Interviewer: The target is protein adenylyltransferase from Hyphomicrobiales.

Target sequence: MTFDPFGDFAVRGYLRNHAAQKDPAKIKDLEHDSFRANVGRALKYLSQSDMLTFDDVKAVHKTLFEDVYPWAGQDRSQNALEIHVTKGNVEFMFANHVGRGVEYALQQGNDVSSMRVRPGEVMGHLAYAHPFLDGNGRTIMTVHSELCRRAGFHID

Starting binder: MKKSIIELFSQFFKDQFAGSSPKNRIKIVVNFFNFLEEFDIDFDDLDEESVKKIIKKNFDLSEDEIEKILSKLYKR

This is the structural model for those sequences.
Amino acid sequence: MTFDPFGDFAVRGYLRNHAAQKDPAKIKDLEHDSFRANVGRALKYLSQSDMLTFDDVKAVHKTLFEDVYPWAGQDRSQNALEIHVTKGNVEFMFANHVGRGVEYALQQGNDVSSMRVRPGEVMGHLAYAHPFLDGNGRTIMTVHSELCRRAGFHID
Amino acid sequence: MKKSIIELFSQFFKDQFAGSSPKNRIKIVVNFFNFLEEFDIDFDDLDEESVKKIIKKNFDLSEDEIEKILSKLYKR
């Protein structure tokens, strides 16, 4: 038996959720609804934070998805350390490195000069770190949107 | 300056592409499109010719390399 304390990490969007839903399309709907309901609170939280940290990224994920996922706010080092996560042919950062990966991106993103010149690099590093089992895109967009706002611009 | 998600990710992947071997270049472009899926850009909603144009606009690749990328993205 493969060790898996949640028993469902192998399938994107099939992870343990409060609705006990296994249909990927329905799980995607749950994520979308939760994001719409909670993104305002997540952005308010970020606007009140000083320099953004990995803990802030985890807090955003929790705010966005705690209504969907009992593991919301937990990064892959906390709940999937032995699992290598892929999407198609993409190999994301190893779970034991995700915190350092996110902090590396934020070091650049918290610097307004760097963020104005290379916002795509910050986005790419956050996406590559892929800190959660799911919900990464919406979490990263929320965090990156606040970094853009601090740097004086908006991404459509 | 206004930026799209595609333009945003292209900045990150173009730098990696320029410094990479031919083998890794295909992987980088496939990674570019898979990362776009994190942001609800669904390739099934774009015709294949539009995806090919995005590849050609952002990356210097041969037609054989482009076809290999399309094969991986559409799993054929």
């Amino acid at each position: 038996m493969t060790f898996d304390p949640f028993g469902d990490f192998a399938v994107r969007g099939y992870l343990r959720n409060h609705a006990a839903q296994k249909d990927p399309a329905k799980i995607k709907d749950l994520e979308h609804d939760s994001f719409r309901a909670n993104v305002g609170r997540a952005l308010k939280y970020l606007s009140q934070s000083d320099m953004l940290t990995f803990d802030d990224v985890k807090a955003v994920h929790k705010t966005l998805f705690e209504d969907v996922y009992p593991w919301a706010g937990q990064d892959r080092s906390q709940n999937a350390l032995e699992i290598h996560v892929t999407k198609g042919n993409v190999e994301f950062m190893f779970a034991n490195h995700v915190g350092r990966g996110v902090e590396y991106a934020l070091q650049q993103g918290n610097d307004v000069s760097s963020m104005r010149v290379r916002p795509g690099e910050v986005m790419g590093h956050l996406a590559y770190a892929h800190p959660f089992l799911d919900g990464n895109g919406r979490t990263i967009m929320t965090v990156h949107s606040e970094l853009c706002r601090r740097a004086g611009f908006h991404i459509d | 300056m206004k930026k799209s998600i595609i333009e945003l990710f292209s900045q990150f992947f173009k730098d990696q592409f320029a410094g990479s071997s031919p083998k890794n270049r295909i992987k980088i472009v496939v990674n570019f499109f898979n990362f776009l899926e994190e942001f609800d850009i669904d390739f099934d909603d774009l015709d294949e010719e539009s995806v090919k144009k995005i590849i050609k606009k952002n990356f210097d690749l041969s037609e054989d390399e482009i076809e290999k990328i399309l094969s991986k993205l559409y799993k054929r």

Every structure and outcome here comes from a prediction model, with no binding measured.

The first variant combines L8Y in the binder's first helix with N34H in its second. What happens?

Designer: Predicted binding is about the same. Neither version settles into a reliable pose, so there are no contacts to interpret. The starting sequence remains the working design.

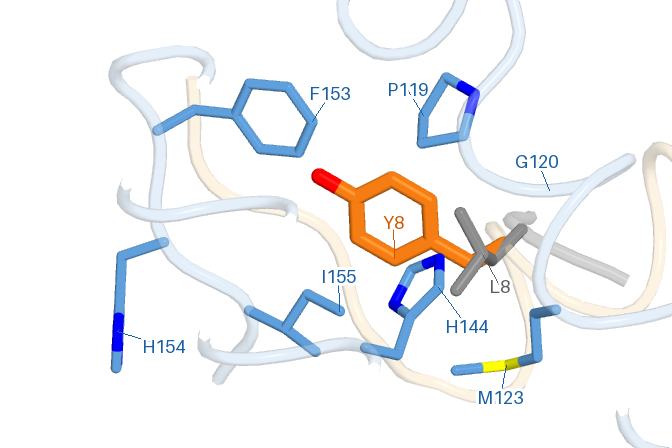
L8Y near target P119, M123 and H144, with the old side chain gray, the new one orange and target residues blue. In every panel, a dashed line is a polar contact in that particular model; some don't hold up in repeat predictions, and the text doesn't count them.

Interviewer: What about F9I, in the first helix?

Designer: It is predicted to bind far more tightly. A well-defined pose emerges, with I9 against target M123. A compact hydrophobic side chain may fit beside that methionine better than a ring does. This becomes the working design.

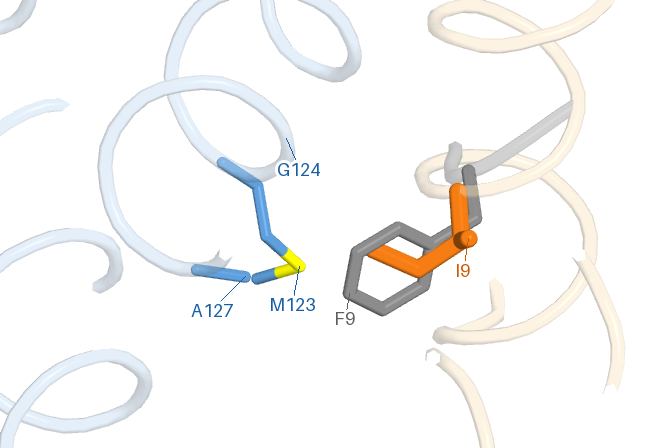
F9I beside target M123, G124 and A127.

Interviewer: And L8Q next door?

Designer: That variant is predicted to bind far more weakly. L8 lies against target P119, G120, M123, H144 and I155, and with glutamine the pose becomes uncertain. A polar amide probably suits this largely nonpolar patch poorly, so leucine stays.

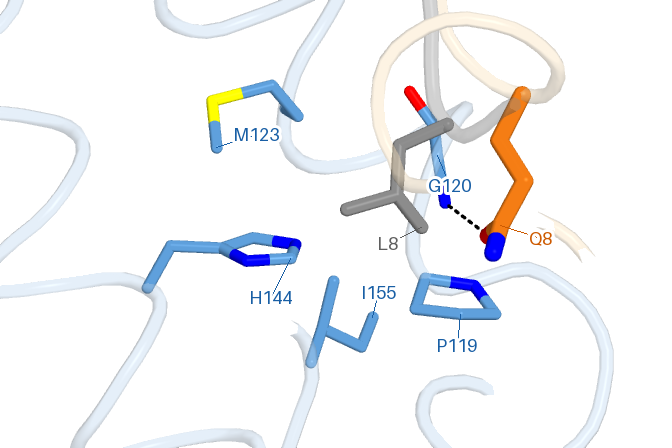
L8Q with target P119, M123 and I155.

Interviewer: How do K27Q and E38Q fare in the second helix?

Designer: Together they give tighter predicted binding. K27 only grazes target N89, whereas Q27 hydrogen bonds to it. E38 rests on target F92, while Q38 hydrogen bonds to H130 and the A127 backbone, and its own backbone pairs with G137. Either neutral amide could be responsible, and both enter the working design.

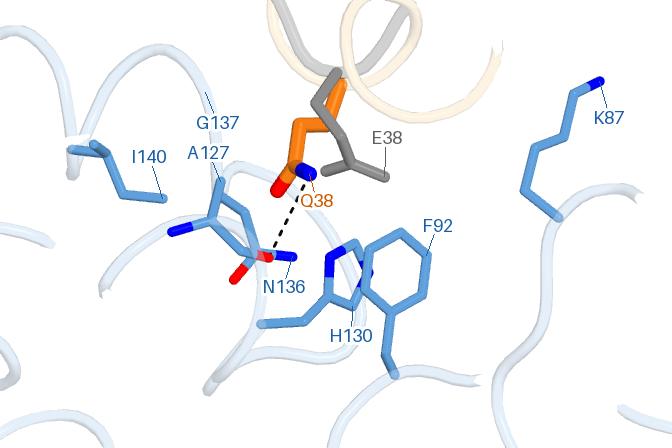
E38Q among target F92, A127, H130 and G137.

Interviewer: Next, K2I near the binder's N-terminus, with F35P in the second helix?

Designer: The pair is predicted to bind much more weakly and is dropped. No dependable pose remains. K2 had a salt bridge to target D156, and F35 covered V90, F92, A127 and Y128. Proline removes that aromatic surface and may distort the helix, though the lost charge could also matter.

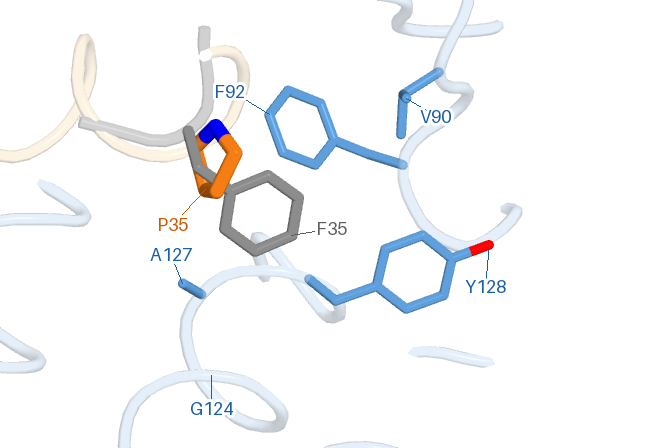
F35P facing target V90, F92 and Y128.

Interviewer: What about F12Y in the first helix, with Q38E?

Designer: Predicted binding weakens, so neither is kept. Y12 touches target E121, G124 and H125 just as F12 does. E38 retains the hydrogen bond to target H130 but loses those to A127 and G137, while binder K3 and Q11 gain backbone contacts. Glutamate cannot donate a hydrogen bond as glutamine can, which may contribute, but the tyrosine's effect isn't separable.

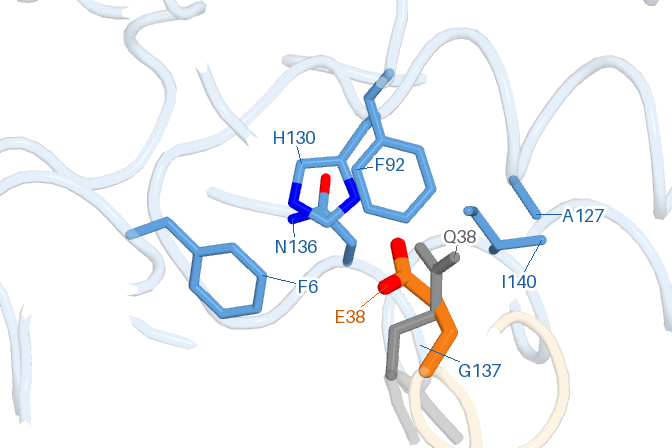
Q38E near target A127, H130 and G137.

Interviewer: Suppose the first helix takes Q11D and F12K?

Designer: The model expects far weaker binding, with no clear pose. Q11 had hydrogen bonded to the backbone of target G120 and E121. Aspartate is shorter and brings negative charge near E121, while lysine removes the neighboring aromatic ring. Either could hurt, and both are discarded.

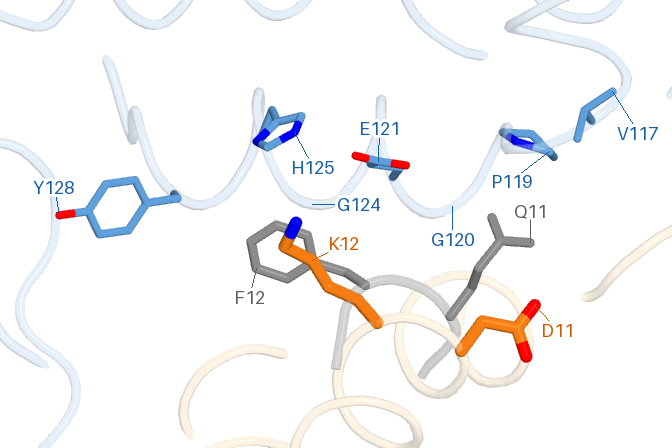
Q11D and F12K near target G120, E121 and H125.

Interviewer: And I9F with Q11T?

Designer: This is predicted to bind far more weakly, and the working design stands. The pose is again unreliable. Phenylalanine restores the starting bulk where I9 meets target M123, and threonine may be too short to reach the backbone as Q11 does.

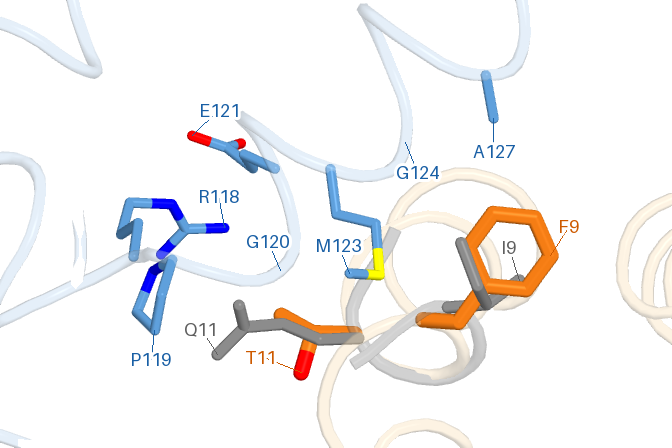
I9F and Q11T beside target G120, E121 and M123.

Interviewer: What does K2Y do alone?

Designer: It leaves predicted binding essentially unchanged. Tyrosine trades the salt bridge with target D156 for contact with P119. Binder K3 loses its backbone bond to D156, and F35 gains contact with target G124. The salt bridge looks dispensable, but with no net gain, K2 stays.

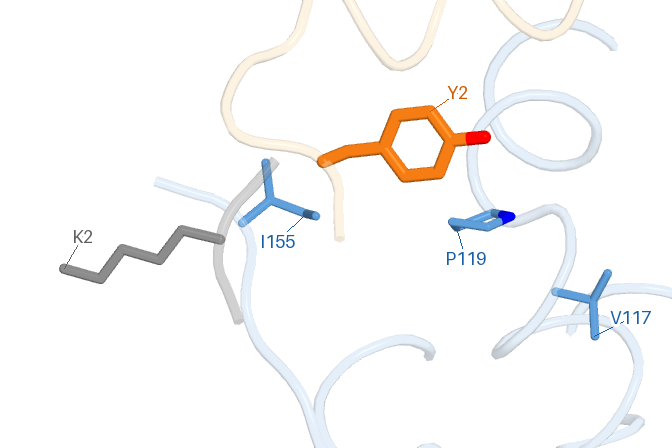
K2Y near target V117 and P119, with the old binder laid onto the new pose.

Interviewer: How about F39L, in the second helix?

Designer: Binding is predicted to be much weaker. F39 spans target M123, A127, G137, I140 and M141, but leucine reaches only M123 and I140. Binder L8 also loses target H144, and Q27 loses N89. Hydrophobicity alone seems insufficient in a pocket that the phenyl ring fits, so F39 stays.

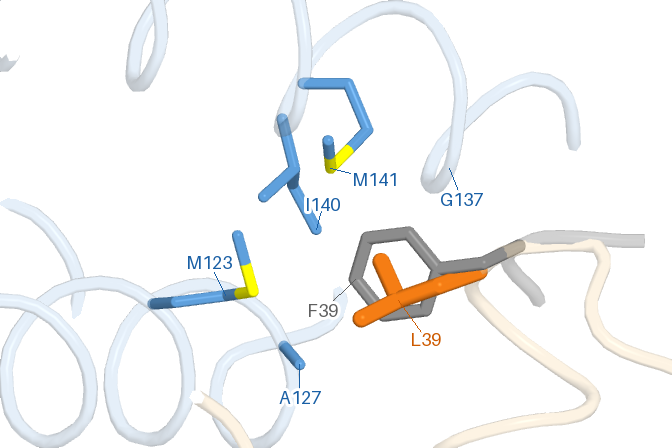
F39L among target M123, A127, I140 and M141.

Interviewer: Then Q27H together with Q38Y?

Designer: That combination is predicted to bind far more weakly and is set aside. The pose turns uncertain once rings replace the amides that bonded to target N89, A127 and H130. Tyrosine may crowd its site, but histidine could share the blame.

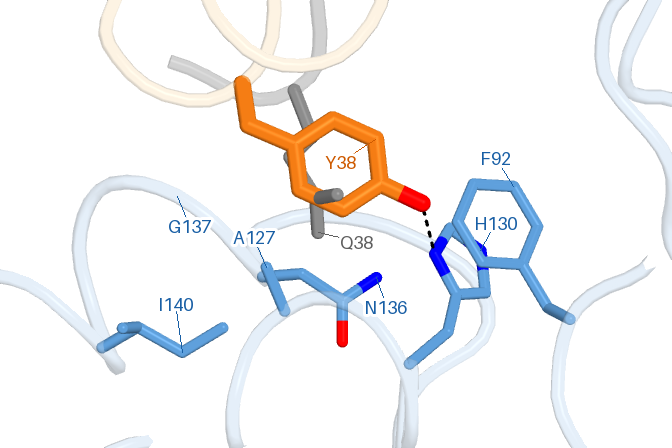
Q38Y near target F92, A127 and H130.

Interviewer: What follows from L8I and Q27K?

Designer: A large drop in predicted binding, so neither carries forward. I8 keeps target P119, M123 and I155 but misses G120 and H144, and K27 barely reaches N89. Binder Q11 loses its bond to target E121, and new packing by K2 and I5 doesn't compensate. Isoleucine's branching near the backbone may fit poorly here, though the lysine confounds that reading.

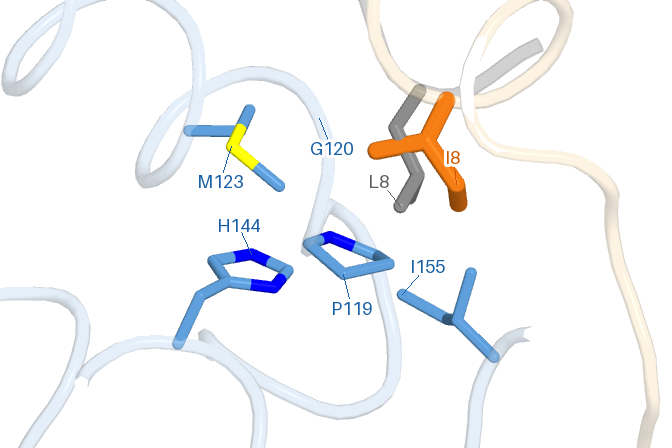
L8I with target P119, G120, M123 and H144.

Interviewer: And F12I with F39Y?

Designer: Much weaker binding is predicted, without a trustworthy pose. Isoleucine removes the flat ring lying on target E121, G124 and H125, while tyrosine adds a hydroxyl to the mostly nonpolar pocket by I140 and M141. Either might be costly, and both phenylalanines remain.

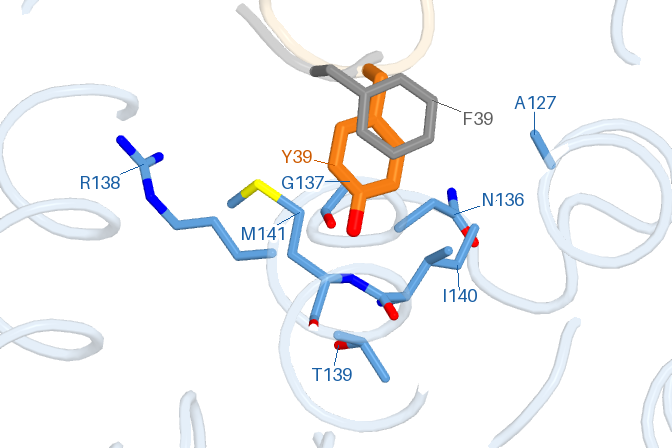
F39Y near target G137, I140 and M141, with the variant laid onto the earlier design's pose.

Interviewer: What about N34H with Q38V?

Designer: This variant is predicted to bind more tightly and becomes the working design. N34 touches target K87, and H34 extends to G88 as well. V38 gives up glutamine's hydrogen bonds to pack against K87 and F92. Binder F35 gains target G124, while Q27 loses N89. Packing along this target loop apparently makes up for the polar contacts, though neither mutation earns the credit alone.

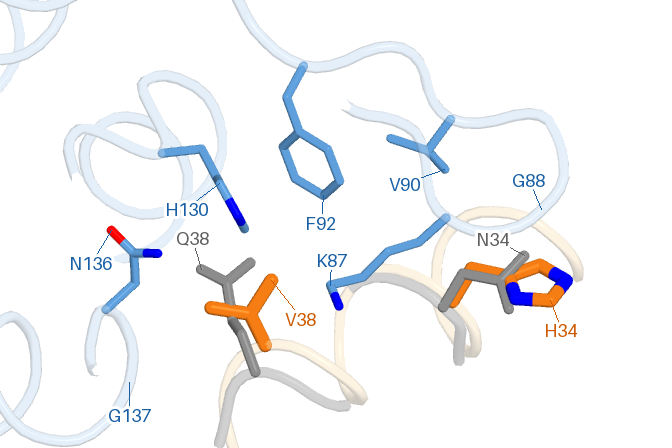
N34H and Q38V beside target K87, G88 and F92.

Interviewer: How does F39I fare?

Designer: It is predicted to bind far more weakly, so F39 is retained. The pose loses definition. Like leucine, isoleucine probably cannot fill the space that the ring occupies between target M123, A127 and M141.

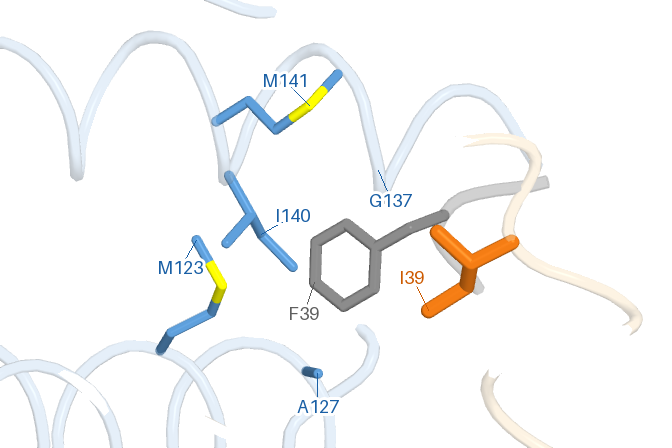
F39I near target M123, A127 and M141, with the variant laid onto the earlier design's pose.

Interviewer: Now L8Y, paired with N31S in the second helix?

Designer: Predicted binding hardly moves, and the working design is unchanged. Y8 keeps leucine's contacts except target I155. S31 exchanges packing on target V90 for a hydrogen bond to N89, which Q27 also regains, while binder E37 loses K87. Position 8 seems able to hold an aromatic ring, at least in this combination.

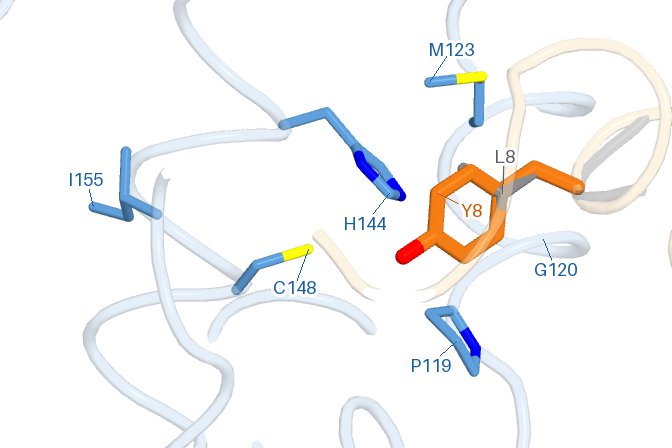
L8Y beside target P119, M123, H144 and I155.

Interviewer: And I9F by itself?

Designer: The prediction is for far weaker binding, so isoleucine stays. F9 actually touches more of the target, adding G124 and A127 to M123, and binder I5 gains M123. However, F35 loses target G124. The ring may intrude on its neighbor's space, but the contacts alone don't explain so large a drop.

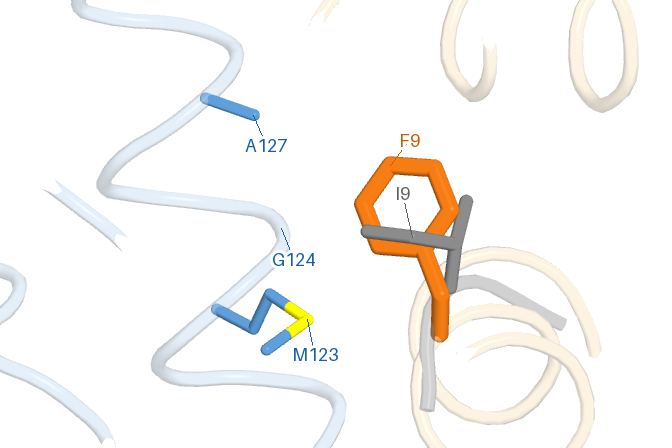
I9F against target M123, G124 and A127.

Interviewer: What about K3P in the N-terminal loop, with Q11M?

Designer: They are predicted to bind about as well as the working design, and aren't adopted. K3 only brushes the target, while P3 packs on F153 and makes a backbone bond with D156. M11 keeps contact with target G120 but loses the hydrogen bonds to V117, G120 and E121. Binder V38 gains a backbone bond to target G137. Gains may offset losses, or Q11's bonds may matter little.

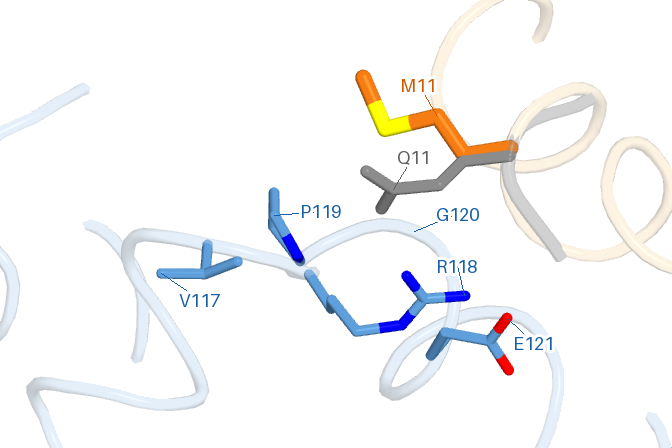
Q11M near target V117, G120 and E121.

Interviewer: And L8M with F12E?

Designer: That variant is predicted to bind much more weakly and is dropped. No convincing pose survives. Methionine is a flexible substitute for leucine on target P119 and M123, while glutamate replaces a ring with negative charge beside target E121. Repulsion is plausible, but the mutations aren't separated.

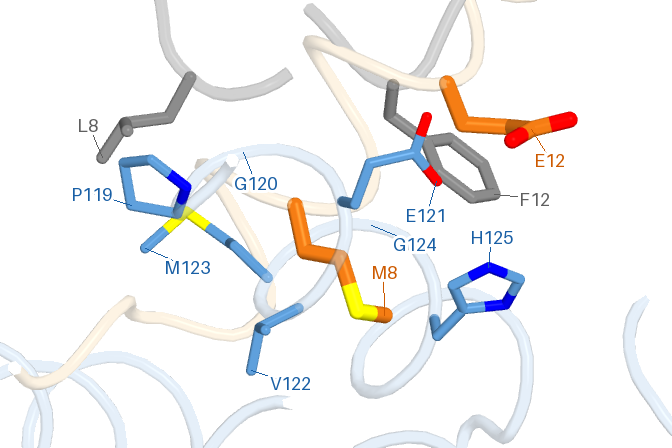
L8M and F12E near target P119, E121 and M123, with the variant laid onto the earlier design's pose.

Interviewer: Which design comes out best overall?

Designer: The one carrying F9I, K27Q, N34H and E38V. It is predicted to bind far more tightly than the start, with a confidently modelled interface.

Final binder: MKKSIIELISQFFKDQFAGSSPKNRIQIVVNFFHFLEVFDIDFDDLDEESVKKIIKKNFDLSEDEIEKILSKLYKR

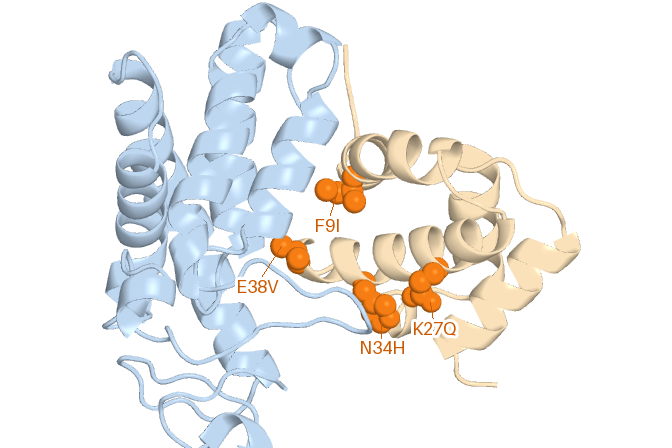
The final complex, with the target pale blue, the binder pale orange and side chains changed from the start as orange spheres.

Interviewer: What does this target want from a binder?

Designer: The predictions favor closely fitted hydrophobic side chains around target M123. The clearest preferences are isoleucine over phenylalanine at binder position 9, and phenylalanine over leucine or isoleucine at 39. Position 8 favors leucine and appears to tolerate tyrosine, but not glutamine.

Binder F12 lies on target E121, G124 and H125, and F35 on V90, F92 and Y128. Both look worth keeping, although each is changed only alongside another mutation. H34 and V38 are favored as a pair against the target's K87 to F92 loop.

At the edges, binder Q11 hydrogen bonds to the target backbone, D15 forms a salt bridge with target R118, and D40 with K28 and R138, though those aspartates are untested. The N-terminal loop seems more forgiving. The predictions argue against extra bulk at 9 and smaller side chains at 39, and, less directly, against charges at 11 and 12 or proline at 35.